# Side-chain swaps in a minibinder against Immunity protein 50

The target was Immunity protein 50 from Pseudomonas, or possibly one domain of it, with this sequence: MWTSAISNKKQWTSIFGETYSPSSMRTSYVMLDGNSICIKLSSKIEQAVPKKWLTKNYNEYAFQLYIVDIENFNVENFNFSGTTTLTIEGKSSDYKITIKFENNCVVTCQAKNISIANITAYNNDGAV

Its site spanned a polar stretch from Ser7 to Gln11, neighbouring Ile15, strands bearing Asp33, Tyr66 and Asn113 to Ile119, and a patch formed by Pro50, Lys52 and Trp53.

The starting binder was a helical protein of 69 residues: NIHYDFMELLKMSKKELKKALQAYGKEAKLTKKDKKELDQIIKDLENGADQQKVVDSFADLMFLVEFNN

The two are predicted to dock like this:
């Protein structure tokens, strides 16, 4: 469960509890900045969440995933979009990360820290 | 309230980060408990705590202050 690697996990656990990991995620964008990256991810709200979200009938949430102090960054089949899965192994200062996107895109890297920011919820009903 | 981007915090020097923490303390309407938490983060930074850990704690505090209102 990749969410156990989040270093600033109070944001995550205060909303979702200790044992939640999203079953499916989508990437909006990947931003490269120096030796770190930020991935904007979204997922459907699929379990009980705080009442302030429930009373507003939110159905989706998004957040930024920061992968910090990256080494050995490799990309196969460059396509940073769509359905996204994340596997994190190892410990702080020595994470091995695999990110899979659509069209067989695979990113692998080593990184020192995993953090999240800007968890927001909203209603996305697909209507325009 | 003052809002700091997470990537921006990661790039700050120790001096800049301390100033950001102090500015947040002046501008945000913090409860007594949250003010104590902020003061502890500043103390940890001054005592040589790992800056990644300080940034993580600061981001958590800012999120929880806004989320709990």
């Amino acid at each position: 469960m990749w969410t156990s690697a989040i270093s600033n996990k109070k944001q995550w656990t205060s909303i979702f509890g200790e044992t939640y990991s999203p079953s499916s995620m989508r990437t909006s964008y990947v931003m490269l900045d120096g030796n770190s990256i930020c991935i904007k991810l979204s997922s459907k709200i699929e379990q009980a969440v705080p009442k302030k979200w429930l009373t507003k009938n939110y159905n989706e949430y998004a957040f930024q995933l920061y992968i910090v102090d990256i080494e050995n960054f490799n990309v196969e089949n460059f396509n940073f979009s769509g359905t996204t899965t994340l596997t994190i192994e190892g410990k702080s200062s020595d994470y091995k990360i695999t990110i899979k996107f659509e069209n067989n895109c695979v990113v692998t890297c080593q990184a020192k820290n995993i953090s999240i920011a800007n968890i927001t919820a909203y209603n996305n009903d697909g209507a325009v | 309230n003052i809002h700091y981007d997470f990537m921006e915090l990661l790039k700050m020097s120790k001096k800049e980060l301390k100033k950001a923490l102090q500015a947040y303390g002046k501008e945000a309407k913090l409860t007594k408990k949250d003010k104590k938490e902020l003061d502890q983060i500043i103390k940890d930074l001054e005592n040589g705590a790992d800056q990644q850990k300080v940034v993580d704690s600061f981001a958590d505090l800012m999120f929880l202050v806004e989320f709990n209102n």

It met the target mainly through its first and fourth helices. Nothing was measured at the bench: all structures and effects on binding were computed. Each mutant was built from, and compared with, the best design so far.

## Met7 to His, Phe67 to Ile and Asn69 to Trp

Together, these swaps rendered the binder less sticky in the prediction. Binder Met7 had rested against target Asp33, Ser36 and Tyr66, and binder Phe67 against the patch around target Trp53, while Asn69 hardly reached the target. The mutant could not be placed reliably. Lost hydrophobic packing was a plausible cause, though no single swap could be blamed.

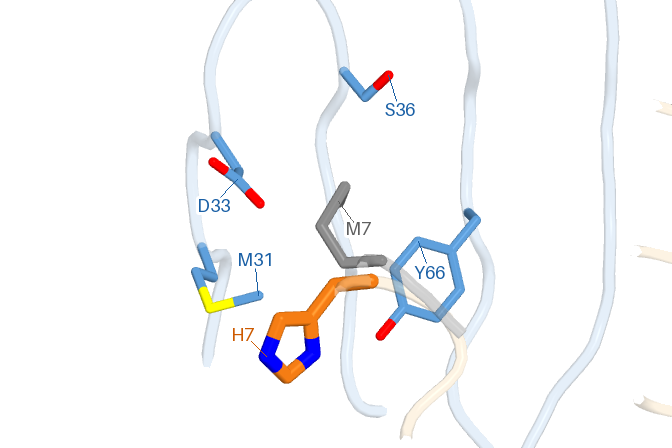
Binder Met7 to His near target Asp33, Ser36 and Tyr66, with the old side chain gray, the new one orange and target residues blue. Each close-up shows one of several predicted models, with close polar atoms joined by dashes; some don't hold up in repeat predictions, and the text doesn't count them.

## Phe67 to Lys

The binder bearing Phe67 to Lys was predicted to stick worse than the starting design. The ring, late in the fourth helix, had lain against target Ile15, Pro50, Lys52 and Trp53. No dependable arrangement emerged, but a positive charge probably suited neither that greasy surface nor the target's lysine.

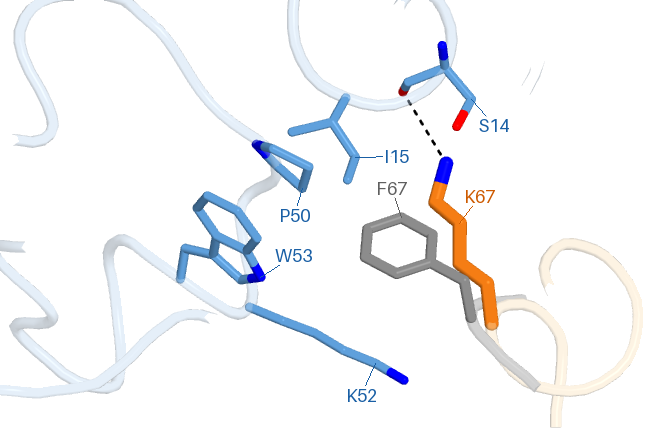
Binder Phe67 to Lys beside target Ile15, Pro50, Lys52 and Trp53.

## Phe6 to Asn

Changing Phe6 to Asn hurt modelled binding. From the first helix, the ring had covered target Tyr66, Ser115 and Ala117. A small polar amide presumably could not replace that packing, although the mutant's position was uncertain.

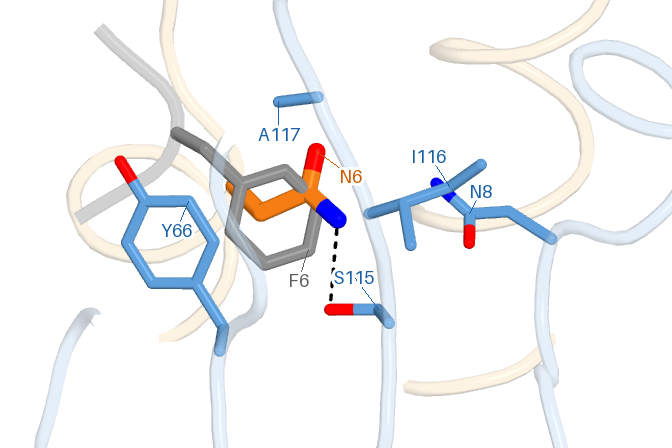
Binder Phe6 to Asn near target Tyr66, Ser115 and Ala117.

## Gln52 to Met, Asp56 to Ala and Asp60 to Arg

These fourth-helix swaps greatly reduced predicted engagement. Binder Gln52 had touched target Asn113, Asp56 had hydrogen-bonded to target Ser7 and Ser115, and Asp60 to target Gln11. Without a trustworthy complex, the cause could only be inferred: alanine could not make those side-chain bonds, and arginine may have repelled target Lys10.

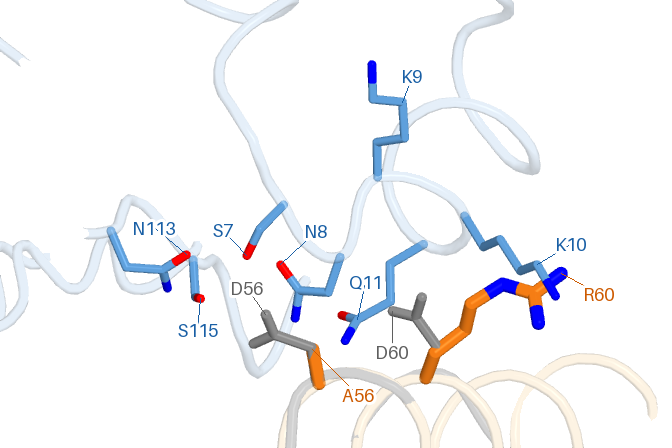
Binder Asp60 to Arg and Asp56 to Ala, overlaid on the earlier pose, with target Ser7, Lys10, Gln11 and Ser115.

## Asp5 to Leu

Computed binding fell sharply with Asp5 to Leu. This binder loop residue had only grazed target Tyr66, and the mutant had no convincing placement. The contacts did not explain so large a loss.

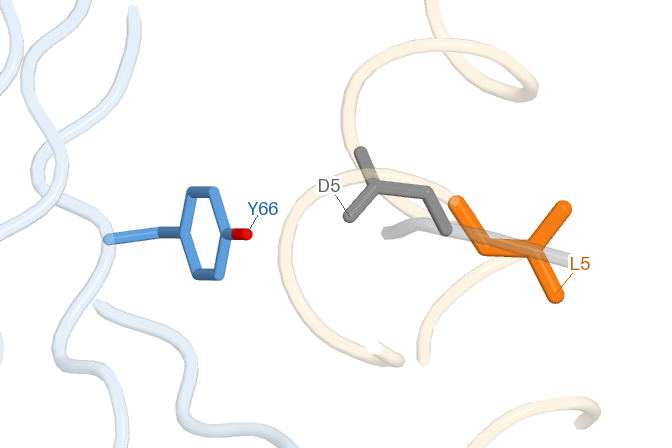
Binder Asp5 to Leu, overlaid on the earlier pose, beside target Tyr66.

## Ile2 to Pro, Met7 to Phe and Phe67 to Leu

With these swaps installed, the binder was predicted to be about equivalent, and they were not kept. Binder position 2 had no lasting target contact either way. Phe7 retained methionine's partners and added target Met31, Ile37 and Cys38, whereas Leu67 held only target Pro50. A gain at position 7 may have offset a loss at 67, though contacts also shifted elsewhere.

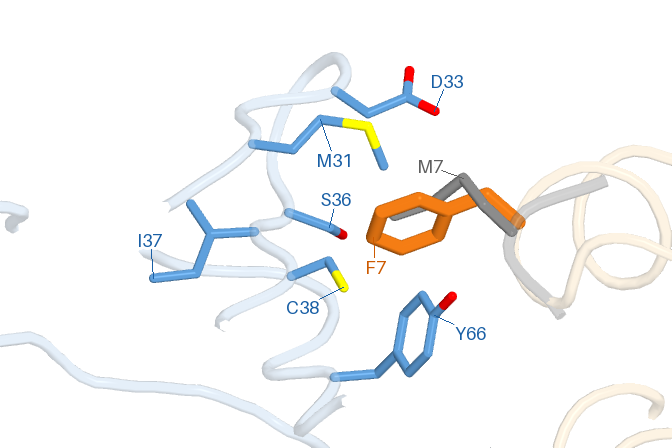
Binder Met7 to Phe among target Met31, Asp33, Ile37, Cys38 and Tyr66.

## Phe6 to Gly

Phe6 to Gly left the binder far less sticky in the model. Glycine offered no side chain to lay on target Tyr66, Ser115 and Ala117, and may also have loosened the binder's first helix. There was no reliable structure to check either idea against.

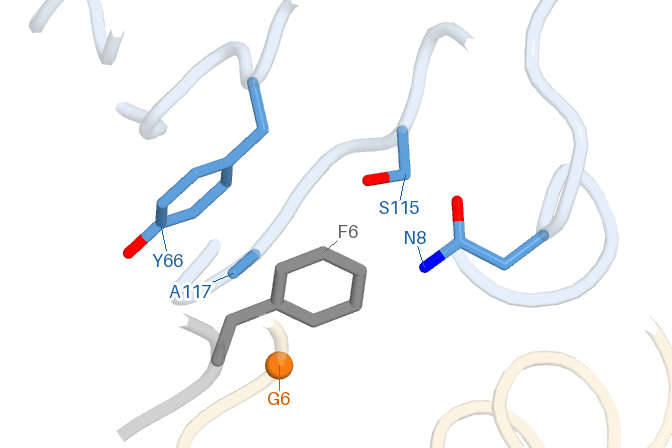
Binder Phe6 to Gly opposite target Tyr66, Ser115 and Ala117.

## Phe6 to Ile, Asp60 to Phe and Asn69 to Gln

This mutant was expected to stick worse than the starting design. Its placement was unresolved, but it gave up both the binder ring against target Tyr66 and the carboxylate bonded to target Gln11. Either seemed a likelier cause than the mild change at the binder's tail.

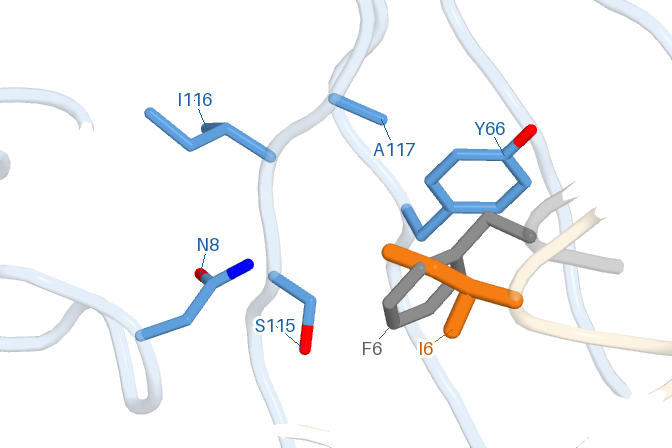
Binder Phe6 to Ile near target Tyr66, Ser115 and Ala117.

## Ala59 to Met

Ala59 to Met was roughly neutral for predicted binding and was not retained. The alanine, in the fourth helix, had skimmed target Asn8 and Gln11; methionine merely skimmed target Gln11 and Ala117. Despite some rearranged contacts elsewhere, the longer chain apparently found little to grip.

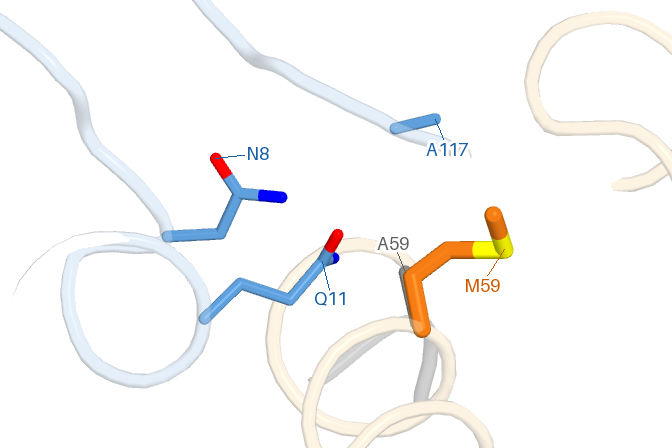
Binder Ala59 to Met near target Asn8, Gln11 and Ala117.

## Ile2 to Gln, Gln52 to Leu and Asp56 to Glu

These swaps improved modelled engagement, and all three were carried forward. Binder Glu56 preserved the hydrogen bonds to target Ser7 and Ser115, added one to Asn113 and nestled against Ser115, plausibly thanks to its extra methylene. Binder Leu52 touched target Val68 as well as Asn113, while Gln2 made no persistent contact. This mutant alone could not apportion the credit.

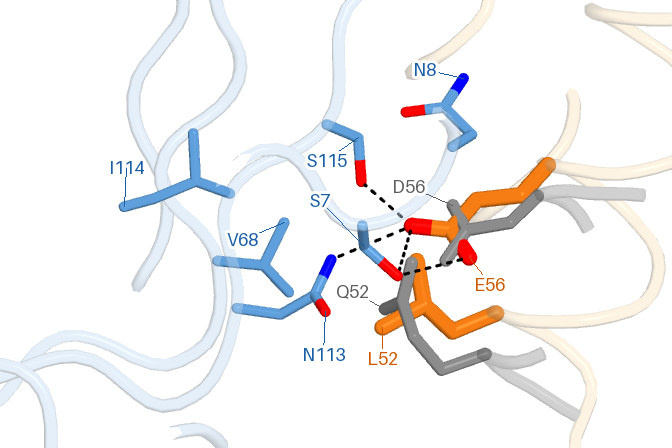
Binder Asp56 to Glu and Gln52 to Leu with target Ser7, Val68, Asn113 and Ser115.

## Asp60 to Thr

Predicted binding decreased with Asp60 to Thr. In the best design so far, the aspartate hydrogen-bonded to target Asn8 and Gln11. Threonine leaned on target Lys10 and Gln11 but made neither bond, suggesting that touch alone was insufficient here.

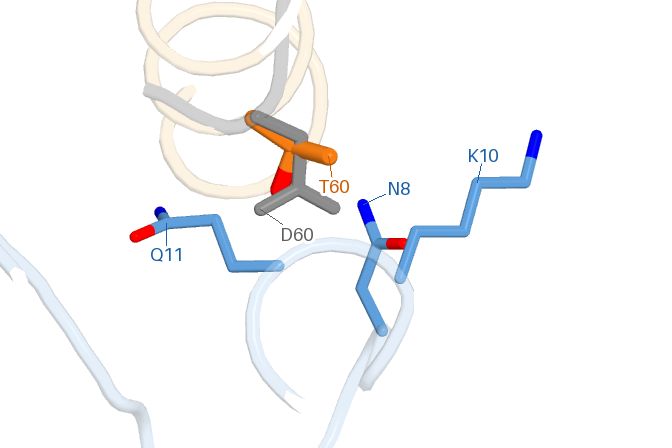
Binder Asp60 to Thr beside target Asn8, Lys10 and Gln11.

## Met7 to Phe

With Met7 to Phe installed on its own, the binder was predicted to be superior, and the swap was kept. The ring again extended beyond target Asp33, Ser36 and Tyr66 to Met31, Ile37 and Cys38. Its broad, nonpolar face probably covered these strands more fully, a benefit its companion swaps may earlier have masked.

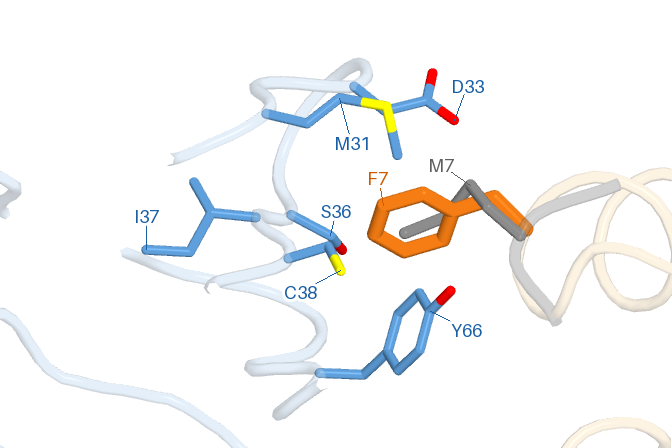
Binder Met7 to Phe with target Met31, Ser36, Ile37, Cys38 and Tyr66.

## Phe7 to Tyr, Asp60 to Phe and Asn68 to Asp

This combination made the binder far less sticky by computation. Binder Tyr7 hydrogen-bonded to target Asp33 but lost Ser36, Ile37 and Cys38. Binder Phe60 forfeited the bonds to target Asn8 and Gln11, while Asp68 formed a salt bridge with target Lys52. The new polar contacts apparently could not repay the losses, though individual effects remained entangled.

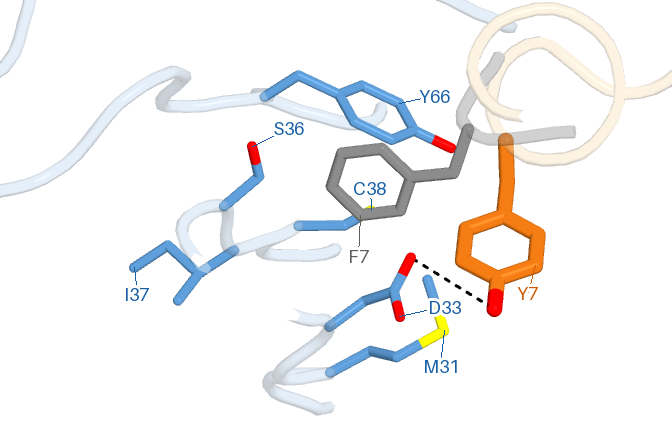
Binder Phe7 to Tyr among target Met31, Asp33, Cys38 and Tyr66.

## Glu56 to Asp

The binder bearing Glu56 to Asp was predicted to stick far worse than the best design so far. Aspartate still bonded to target Ser7 and Ser115 but lost the Asn113 bond and the packing against Ser115. This reversal isolated one of the earlier swaps and, with charge unchanged, pointed to reach as the important property.

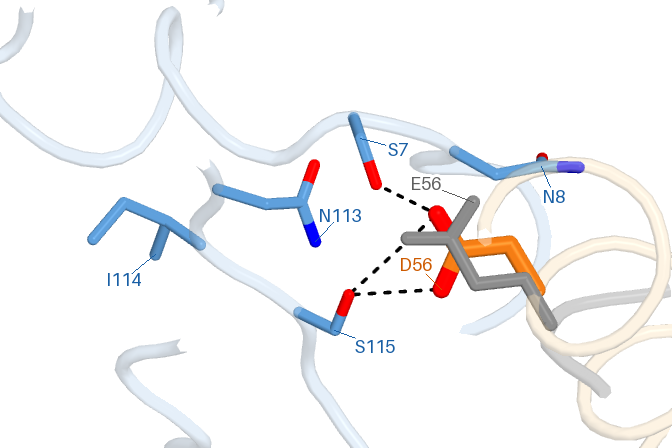
Binder Glu56 to Asp near target Ser7, Asn113 and Ser115.

## Asp60 to Glu

Changing Asp60 to Glu hurt computed binding. Glutamate reached the backbone of target Lys10 but surrendered the hydrogen bonds to Asn8 and Gln11. Here the extra methylene seemed to carry the carboxylate past its partners.

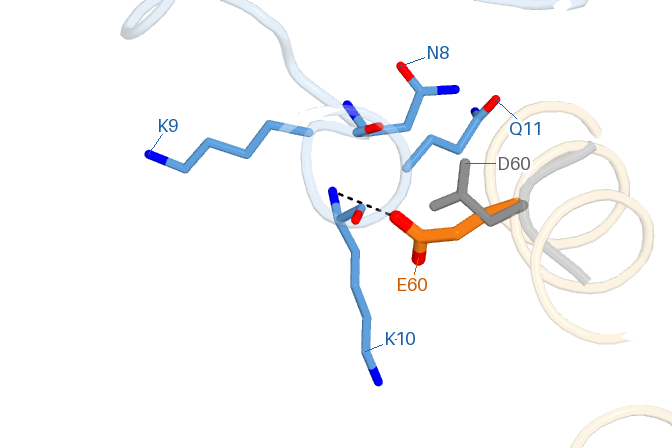
Binder Asp60 to Glu beside target Asn8, Lys10 and Gln11.

## Ala59 to Tyr

Ala59 to Tyr reduced predicted engagement. Where alanine had brushed target Gln11, tyrosine settled on target Ala117, but binder Phe63 lost contact with target Ile119. The bulky ring may have crowded this neighbour one helical turn away.

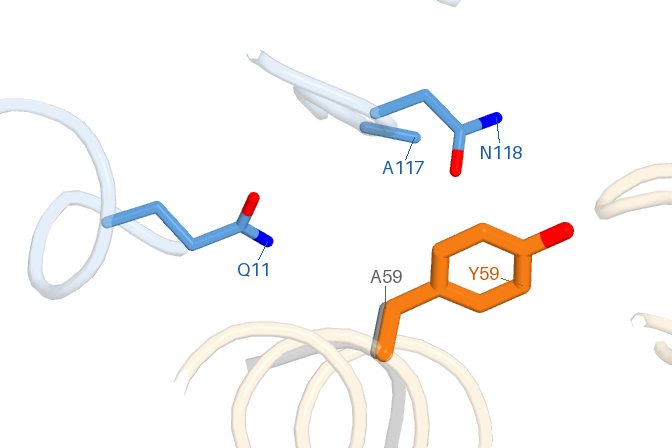
Binder Ala59 to Tyr near target Gln11, Ala117 and Asn118.

## Phe63 to Thr

Modelled binding rose greatly with Phe63 to Thr, and the swap was kept. The ring had lain against target Gln11, Ile15 and Ile119. Threonine gave up Ile15 but hydrogen-bonded to target Gln11 and the backbone of Asn118, while binder Leu64 gained contact with target Gln11, Ser14 and Ile15. The smaller residue probably both satisfied polar groups and let the helix sit closer.

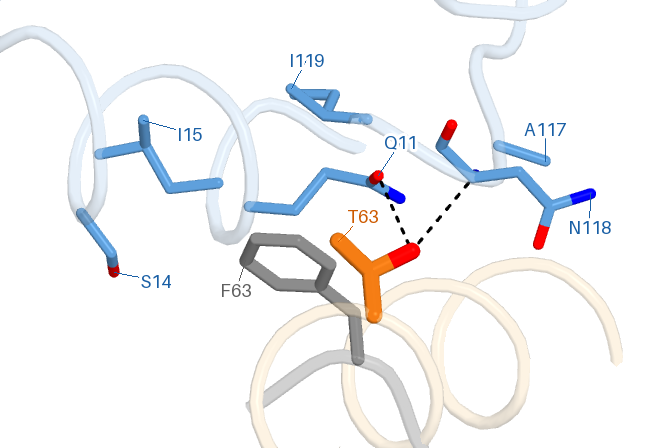
Binder Phe63 to Thr among target Gln11, Ile15, Asn118 and Ile119.

## The final design and what the target wanted

The best design overall had this sequence: NQHYDFFELLKMSKKELKKALQAYGKEAKLTKKDKKELDQIIKDLENGADQLKVVESFADLMTLVEFNN

It carried Ile2 to Gln, Met7 to Phe, Gln52 to Leu, Asp56 to Glu and Phe63 to Thr. It was predicted to bind far better than the start, through a confidently modelled interface.

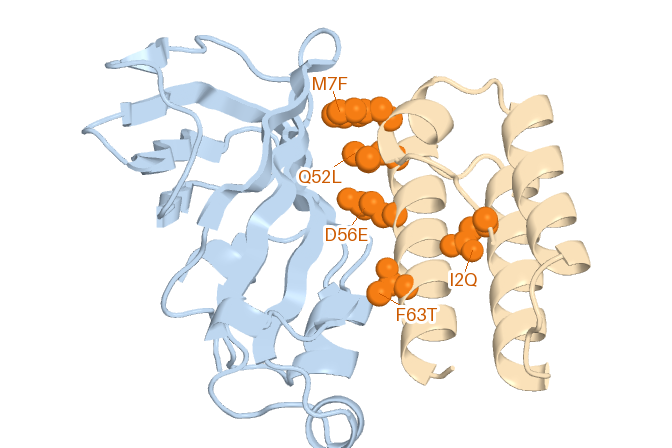
The final complex, with the target pale blue, the binder pale orange and side chains differing from the start as orange spheres.

On the binder's first helix, the predictions favored phenylalanine at positions 6 and 7, covering the strands around target Tyr66. Along the fourth, they favored polar side chains of particular lengths: Glu56 reaching target Ser7, Asn113 and Ser115; Asp60 meeting target Asn8 and Gln11; and Thr63 bonding to target Gln11 and the Asn118 backbone. Binder Leu64 and Phe67 supplied hydrophobic packing around target Ile15. Binder Gln2 and Leu52 were never tested alone.

The predictions argued against small or polar residues at binder position 6, lysine at 67, tyrosine at 59, shortening the acid at 56, and lengthening or replacing the one at 60. They also favored keeping binder Asp5 over leucine, although its starting contacts had given little hint of its importance.